# A helical minibinder against a Pasteurellaceae phage tail assembly protein

This site on a phage tail assembly protein from Pasteurellaceae posed a problem of mixed chemistry. Its helices presented aromatic and aliphatic side chains, but many charged residues, mostly acidic, lay among them and in the adjoining loops. A binder had to cover the nonpolar surface without leaving polar groups cut off from water and unpaired.

Target sequence: MANAAQQVLTNLRVQTTYKLQYPIALPDGRVIETLDVRRPKGKDFRLLDEKGFDPEKDGVKILRFYIQQLTTLVPEDIDELDAADIKGLNNLLEDMLIEGKSDK

Starting minibinder, 94 residues: DERRRRRREKRRLLRKIRRLIRILRRLIRRIRREMDDDESKRITYFLEALADVVEKAADSMESEDSSGDLLLLYYYEWQLVVAIANLIFRLENQ

The predicted pose of the binder on its target:
Amino acid sequence: MANAAQQVLTNLRVQTTYKLQYPIALPDGRVIETLDVRRPKGKDFRLLDEKGFDPEKDGVKILRFYIQQLTTLVPEDIDELDAADIKGLNNLLEDMLIEGKSDK
Amino acid sequence: DERRRRRREKRRLLRKIRRLIRILRRLIRRIRREMDDDESKRITYFLEALADVVEKAADSMESEDSSGDLLLLYYYEWQLVVAIANLIFRLENQ
Repeated sequence: MANAAQQVLTNLRVQTTYKLQYPIALPDGRVIETLDVRRPKGKDFRLLDEKGFDPEKDGVKILRFYIQQLTTLVPEDIDELDAADIKGLNNLLEDMLIEGKSDK
Repeated sequence: DERRRRRREKRRLLRKIRRLIRILRRLIRRIRREMDDDESKRITYFLEALADVVEKAADSMESEDSSGDLLLLYYYEWQLVVAIANLIFRLENQ
């Protein structure tokens, strides 16, 4: 088990809620108005490596991969995201990157 | 054995990370030439610092063998890939 301090830090940074500008209607009749975006784990890092993306060519595919890994959206639902929300999620990913940076 | 496989994967990841750092720095220079808004300056400042931190960590890991190195290298790869993809996105949407 993680120690209490480690657990508290993990709980404080478990996820971020992103509000969709254009909600997504799921095939089962539910409507997604927000996305919970979890923080990446070691498994996600290894999966990224296994995909072998070319970051200069595959930018859209890489963003879709991150959304698929860090949210509950399946690929079909990701394809229904509005361009404004794609941009919003990209900005959120940048913010997570900046927050995760250890410059000391 | 497992130790040999781990060292081989570590060397592979280090090589990949150094290549990603070169790509990232090239894109940062390109963004600085082509875009002059405050947001682009802010993001390139942070990404340049990221490249420096990762490079120093990679150099340190090359000379030492500590537990958890592979996970940290996968994490750095993730960060560099995200950074590169974001800069490409900005260049395509200027």

All structures and outcomes here came from computer modelling, so they are plausible predictions that no experiment has checked.

In the starting design, binder helix 3 lay along the nonpolar surface, helix 1 formed salt bridges with target Asp49 and Glu56, and helix 2 reached the target's C-terminal end. Each round mutated the running best, initially this design.

## Helix 3 and the nonpolar surface

Round 1 changed binder Trp78 to Tyr, and predicted binding was stronger. The tryptophan, on helix 3, had rested against target Pro40, Phe45, Leu48 and Tyr66. In a shifted pose, the tyrosine gave up Tyr66, added target Asp44 and Leu97, and hydrogen-bonded to target Gln69. The pocket appeared to suit a ring with a polar tip. This design became the running best.

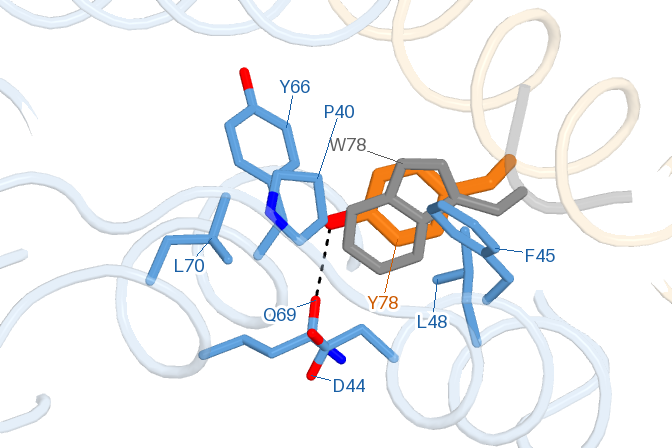
Binder Trp78 to Tyr, with the old side chain gray, the new one orange, and target residues including Phe45, Tyr66 and Gln69 blue. These views use one predicted model apiece and draw its polar contacts as dashes; the description keeps to bonds found in a majority of the models.

Round 2 combined binder Ile23 to Ala, Leu70 to Asn and Glu77 to Asn, for a large predicted loss. Ile23 had touched target Glu56, Glu77 had sat against target Asp49 despite their like charges, and Leu70 had no lasting partner. The mutant could not be placed reliably on the target, so the loss could not be traced to any one mutation.

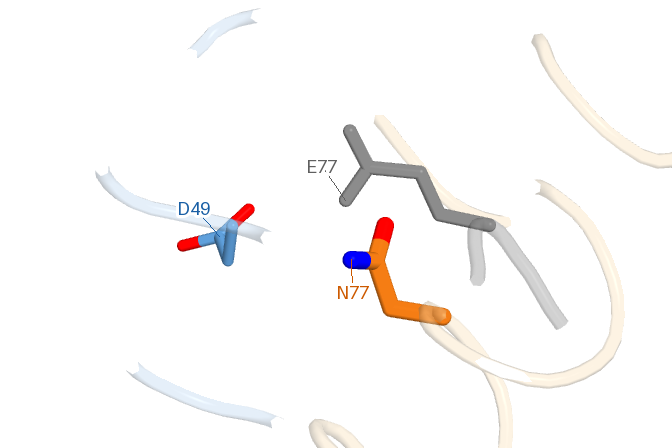
Binder Glu77 to Asn beside target Asp49.

In round 3, binder Ile88 to Arg was predicted to impair binding severely. The isoleucine had leaned on target Glu56. An arginine might have been expected to pair with that acid, but the model gave no dependable complex, and thus no contacts to explain the result.

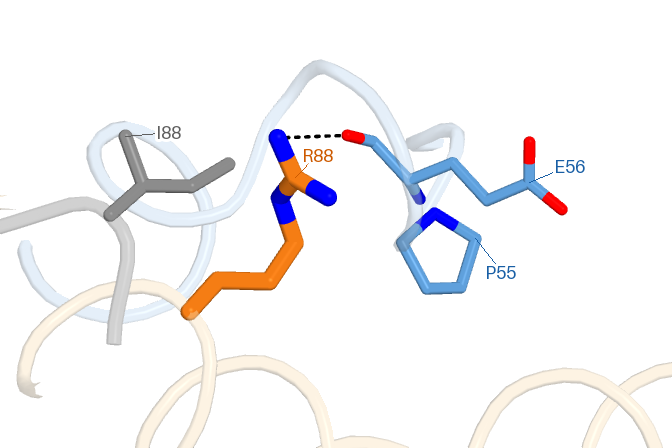
Binder Ile88 to Arg with target Pro55 and Glu56.

Round 4 took binder Tyr78 to Phe, and predicted binding was much weaker. The ring kept its packing partners and added target Leu93, but without the hydroxyl it could not bond to target Gln69. A backbone hydrogen bond from binder Asn93 to target Lys87 also disappeared. The tyrosine's polar tip therefore seemed to supply something that packing alone did not.

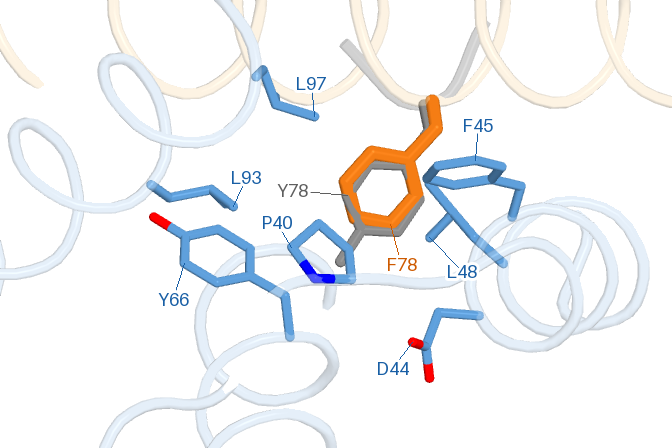
Binder Tyr78 to Phe among target Pro40, Phe45, Leu48, Leu93 and Leu97.

Binder Phe89 to Ile, in round 5, brought a large predicted loss. Near the end of helix 3, the phenylalanine had covered target Leu63, Ala83, Ile86 and Lys87, whereas isoleucine only grazed target Gly59, Leu63 and Asn90. Nearby hydrogen bonds to target Lys87 and Asn91 went too. The shorter, branched side chain probably could not span this patch.

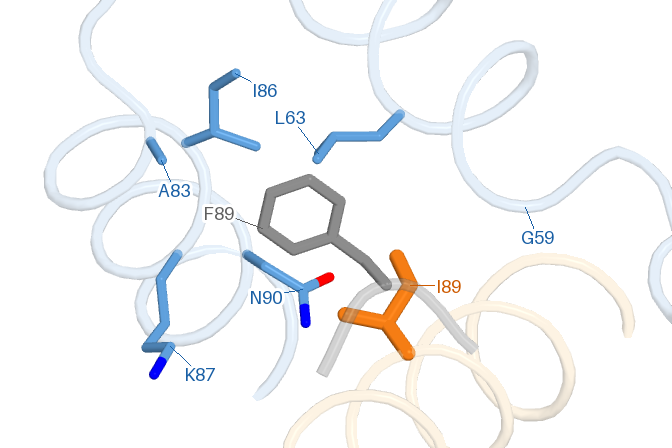
Binder Phe89 to Ile near target Leu63, Ile86, Lys87 and Asn90.

Round 6 paired binder Tyr78 to Arg with Ala83 to Val and was far inferior by the score. Tyr78 had filled the pocket by target Phe45, and the backbone of binder Ala83 had bonded to target Glu94. No trustworthy arrangement emerged for the mutant. Burying a charge in that pocket was a plausible cause, though the bulkier valine could have contributed.

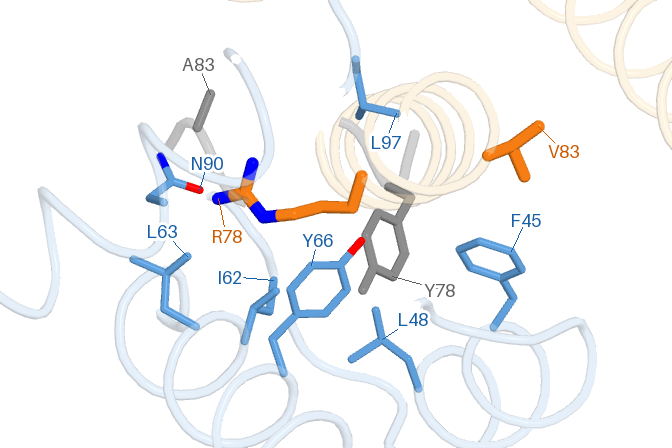
Binder Tyr78 to Arg and Ala83 to Val, with target Phe45, Leu48, Tyr66 and Leu97.

## Helices 2 and 3 around target Glu94 and Ile98

Round 7 introduced binder Leu47 to Phe, Tyr75 to Gln and Val81 to Ala, which together were predicted to improve binding. On helix 2, Phe47 settled against target Glu94, which leucine had only brushed. On helix 3, Gln75 kept target Phe45 but lost the tyrosine's packing and hydrogen bond with target Leu97, while Ala81 loosened contact with target Leu48 and Ile62. Elsewhere, binder Arg19 gained salt bridges to target Asp54 and Glu56. Trimming one helix while enlarging another may have seated the binder better, but no mutation could be credited alone. All three were carried forward.

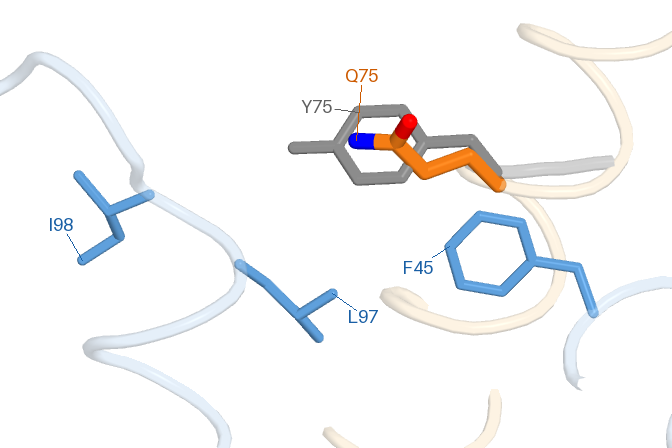
Binder Tyr75 to Gln beside target Phe45, Leu97 and Ile98.

Predicted binding was much weaker after round 8, which changed binder Glu39 to Arg, Phe46 to Leu and Glu48 to Gly. Arg39 stayed with target Asn91 and added salt bridges to target Glu94 and Asp95. Leu46 kept target Ile98 but released Glu94, and binder Tyr78 lost its bond to target Gln69. Position 48 had no regular contact either way, though glycine may have destabilized helix 2. The new salt bridges evidently did not cover the costs.

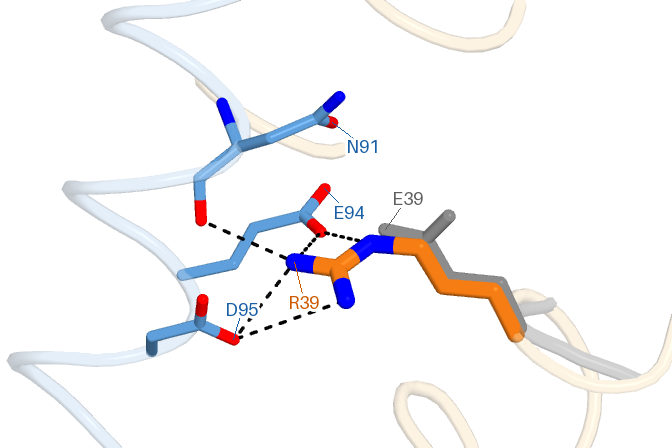
Binder Glu39 to Arg near target Asn91, Glu94 and Asp95, with the old binder laid onto the new pose.

Round 9 changed binder Phe46 to Lys and Val82 to Met, for a predicted gain. Lys46 retained the packing on target Glu94 and Ile98, reached target Glu99 and Gly100, and added a salt bridge to Glu94 and a hydrogen bond to the Ile98 backbone. Met82 kept the valine's partners, target Tyr66 and Leu93, and extended to Glu94, Leu97 and Ile98, while its backbone bonded to Tyr66. Long, flexible side chains seemed to fit here, a charged one at the acidic edge and a nonpolar one over the leucines. Both joined the running best.

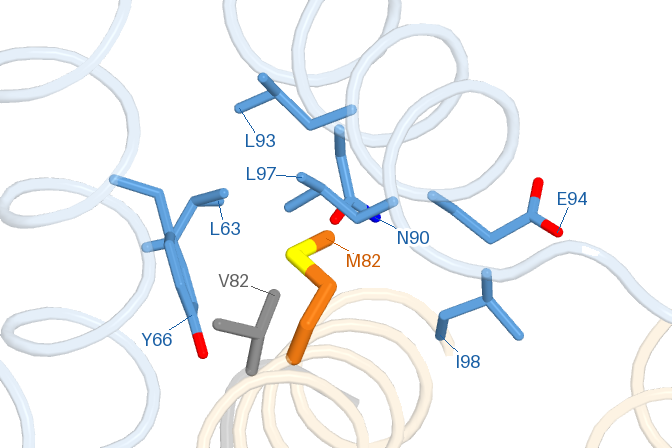
Binder Val82 to Met among target Tyr66, Leu93, Glu94, Leu97 and Ile98.

In round 10, binder Ile43 to Leu with Lys46 to Leu was predicted to weaken binding. Position 43 left target Glu94 for a glancing contact with target Asn91. Leu46 held only target Ile98, and binder Arg42 also lost its salt bridge to Glu94. Withdrawal from that acid was a likely cause.

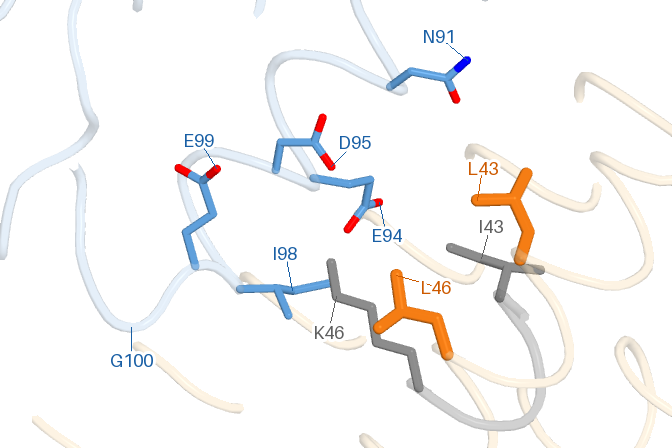
Binder Lys46 to Leu and Ile43 to Leu near target Asn91, Glu94 and Ile98.

Round 11, binder Lys46 to Ile, gave a large predicted loss. Isoleucine touched target Ile98 but could supply neither the salt bridge nor the hydrogen bond. Binder Leu50 and Met82 also came away from Ile98, suggesting that the lysine helped hold this end of the target against the binder.

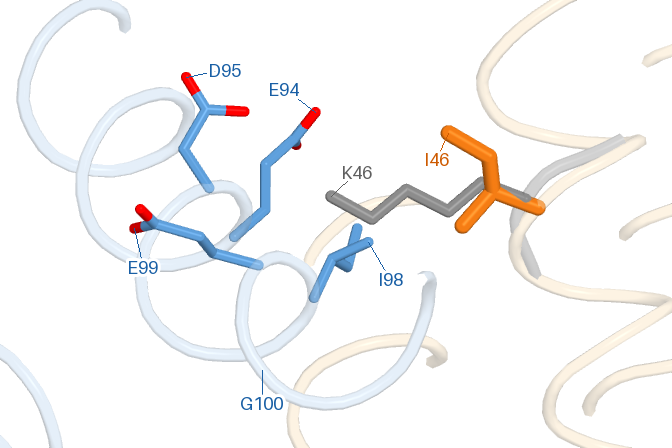
Binder Lys46 to Ile with target Glu94, Ile98, Glu99 and Gly100.

## The target's C-terminal tail and the adjoining surface

Round 12 changed binder Tyr45 to Ala and left predicted binding about the same. The tyrosine, on helix 2, had lain against target Asp103 and Lys104, while alanine found no steady partner. Those contacts apparently added little, perhaps because a chain end tends to be mobile. The running best kept Tyr45.

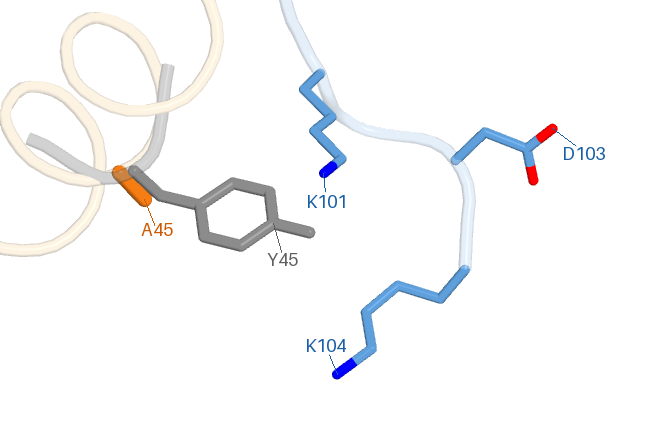
Binder Tyr45 to Ala near target Lys101, Asp103 and Lys104.

Binder Lys46 to Leu on its own, in round 13, was far inferior by the score. Of the lysine's contacts, only packing on target Ile98 survived. As with isoleucine, nonpolar bulk seemed a poor substitute for a charged tip. The milder loss in round 10 hinted that Leu43 had offset some of the damage, although its contacts did not show how.

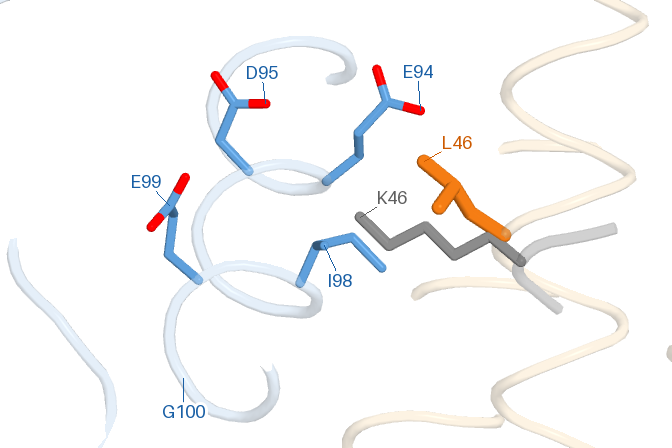
Binder Lys46 to Leu beside target Glu94, Asp95 and Ile98.

Round 14 took binder Ala81 to Gly, and predicted binding was weaker. Alanine had lightly touched target Leu48, Ile62 and Tyr66, and glycine no longer reached Leu48. With so small a change in contact, glycine's poor helix propensity may also have mattered.

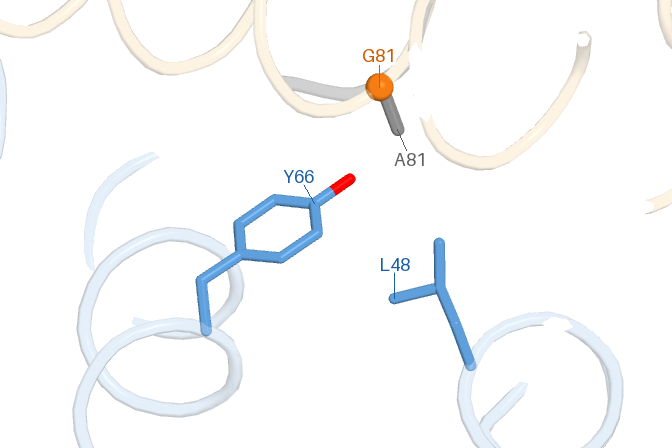
Binder Ala81 to Gly with target Leu48 and Tyr66.

Round 15 combined binder Tyr45 to Lys with Met82 to Arg and was predicted to impair binding. Lys45 let go of the target's tail. Arg82 formed a salt bridge with target Glu94 and bonded to the backbone of target Leu93, but gave up target Leu97 and Ile98. Meanwhile, binder Arg42 lost its own bridge to Glu94. The arginine may have sacrificed nonpolar packing only to compete for an acid that was already paired, though its effect was not isolated.

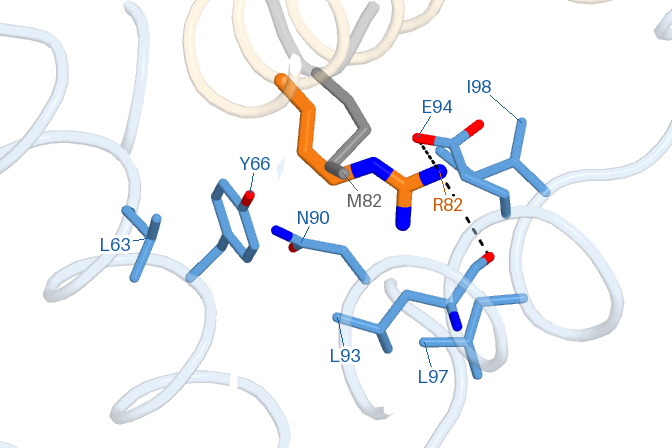
Binder Met82 to Arg among target Tyr66, Leu93, Glu94 and Leu97.

In round 16, binder Glu39 to Arg and Lys46 to Leu produced a predicted loss. Glu39 had no stable contact in the running best, whereas Arg39 bonded to target Asn91 and paired with target Glu94 and Asp95. Leu46 again kept only target Ile98. The loss was smaller than with Leu46 alone, so the arginine probably made up for part of the missing charge.

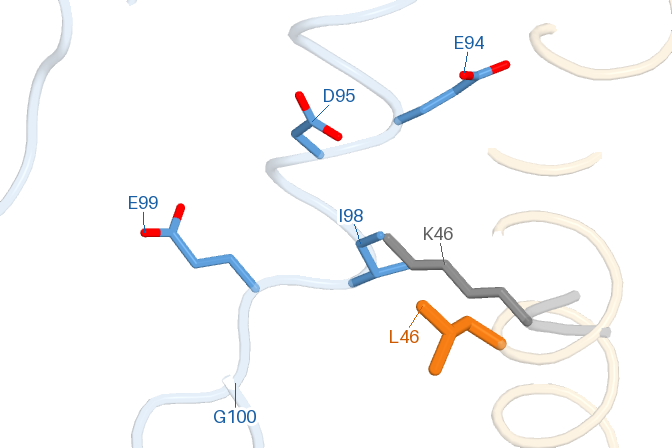
Binder Lys46 to Leu with target Glu94, Asp95, Ile98 and Gly100.

Round 17 changed binder Arg26 to Tyr and Gln79 to Leu, and predicted binding was far weaker. On helix 1, Tyr26 offered nothing in place of the salt bridge to target Glu56. On helix 3, Leu79 exchanged a hydrogen bond to the backbone of target Leu97 for simple packing. Binder Lys46 also lost its bond to target Ile98. Any of these polar losses could have contributed.

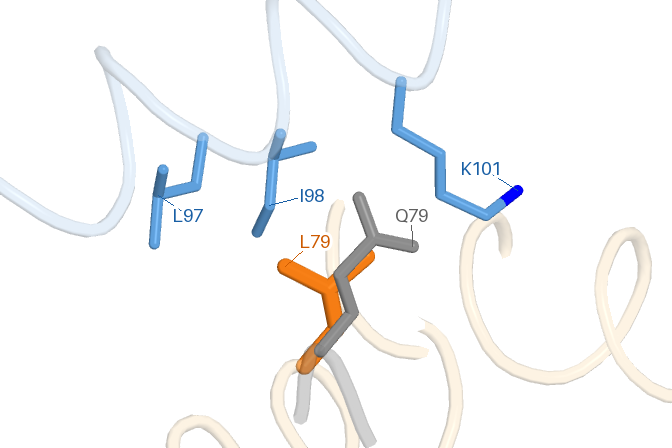
Binder Gln79 to Leu near target Leu97, Ile98 and Lys101.

Binder Tyr45 to Arg with Lys46 to Ala, in round 18, was predicted to weaken binding greatly. Arg45 did not take over the tyrosine's contacts with the target's tail, and Ala46 touched only target Ile98. Since removing Tyr45 alone had changed little, the missing lysine was the likelier cause.

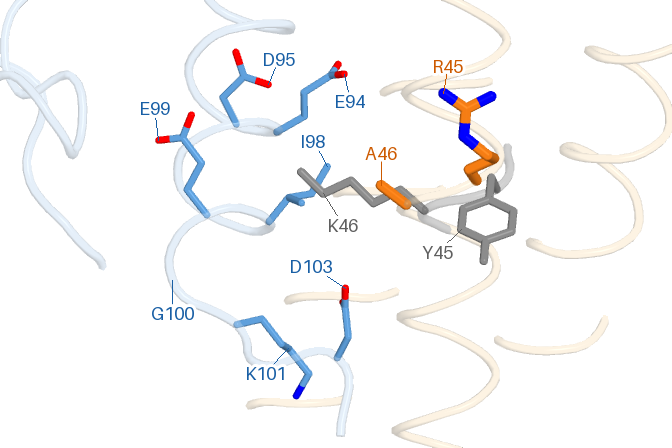
Binder Lys46 to Ala and Tyr45 to Arg, with target Glu94, Ile98, Lys101 and Asp103.

## The whole interface

The best design overall came from round 9 and was far superior to the start by the score. It carried Trp78 to Tyr, Leu47 to Phe, Tyr75 to Gln, Val81 to Ala, Phe46 to Lys and Val82 to Met, and its interface was modelled with confidence.

Final sequence: DERRRRRREKRRLLRKIRRLIRILRRLIRRIRREMDDDESKRITYKFEALADVVEKAADSMESEDSSGDLLLLYQYEYQLAMAIANLIFRLENQ

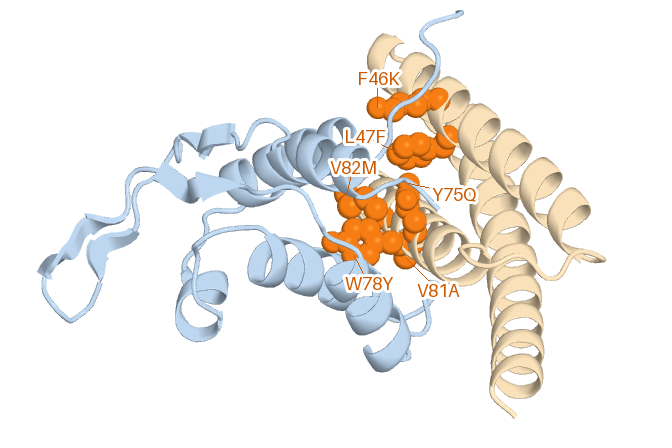
The final complex, with the target pale blue, the binder pale orange, and side chains that differ from the start as orange spheres.

For this target, the predictions favored a largely nonpolar helix 3 with well-placed polar groups. Binder position 78 did best as tyrosine, with its ring by target Phe45 and its hydroxyl at target Gln69. Position 89 preferred phenylalanine to isoleucine over target Leu63 and Ile86. Binder Met82, Phe47, Gln75 and Ala81 were also favored, though each arrived with other mutations.

At the edges, the predictions favored positive charge facing the target's acids. Binder Lys46 at target Glu94 and Ile98 was the clearest case, and the best design also kept basic helix 1 residues opposite target Asp49, Asp54 and Glu56. Packing on the target's last residues counted for little. The predictions argued against nonpolar replacements for Lys46, glycine at position 81 and arginine at 88, and, less directly, against arginine at 78 or 82 and against losing Arg26 and Gln79 together.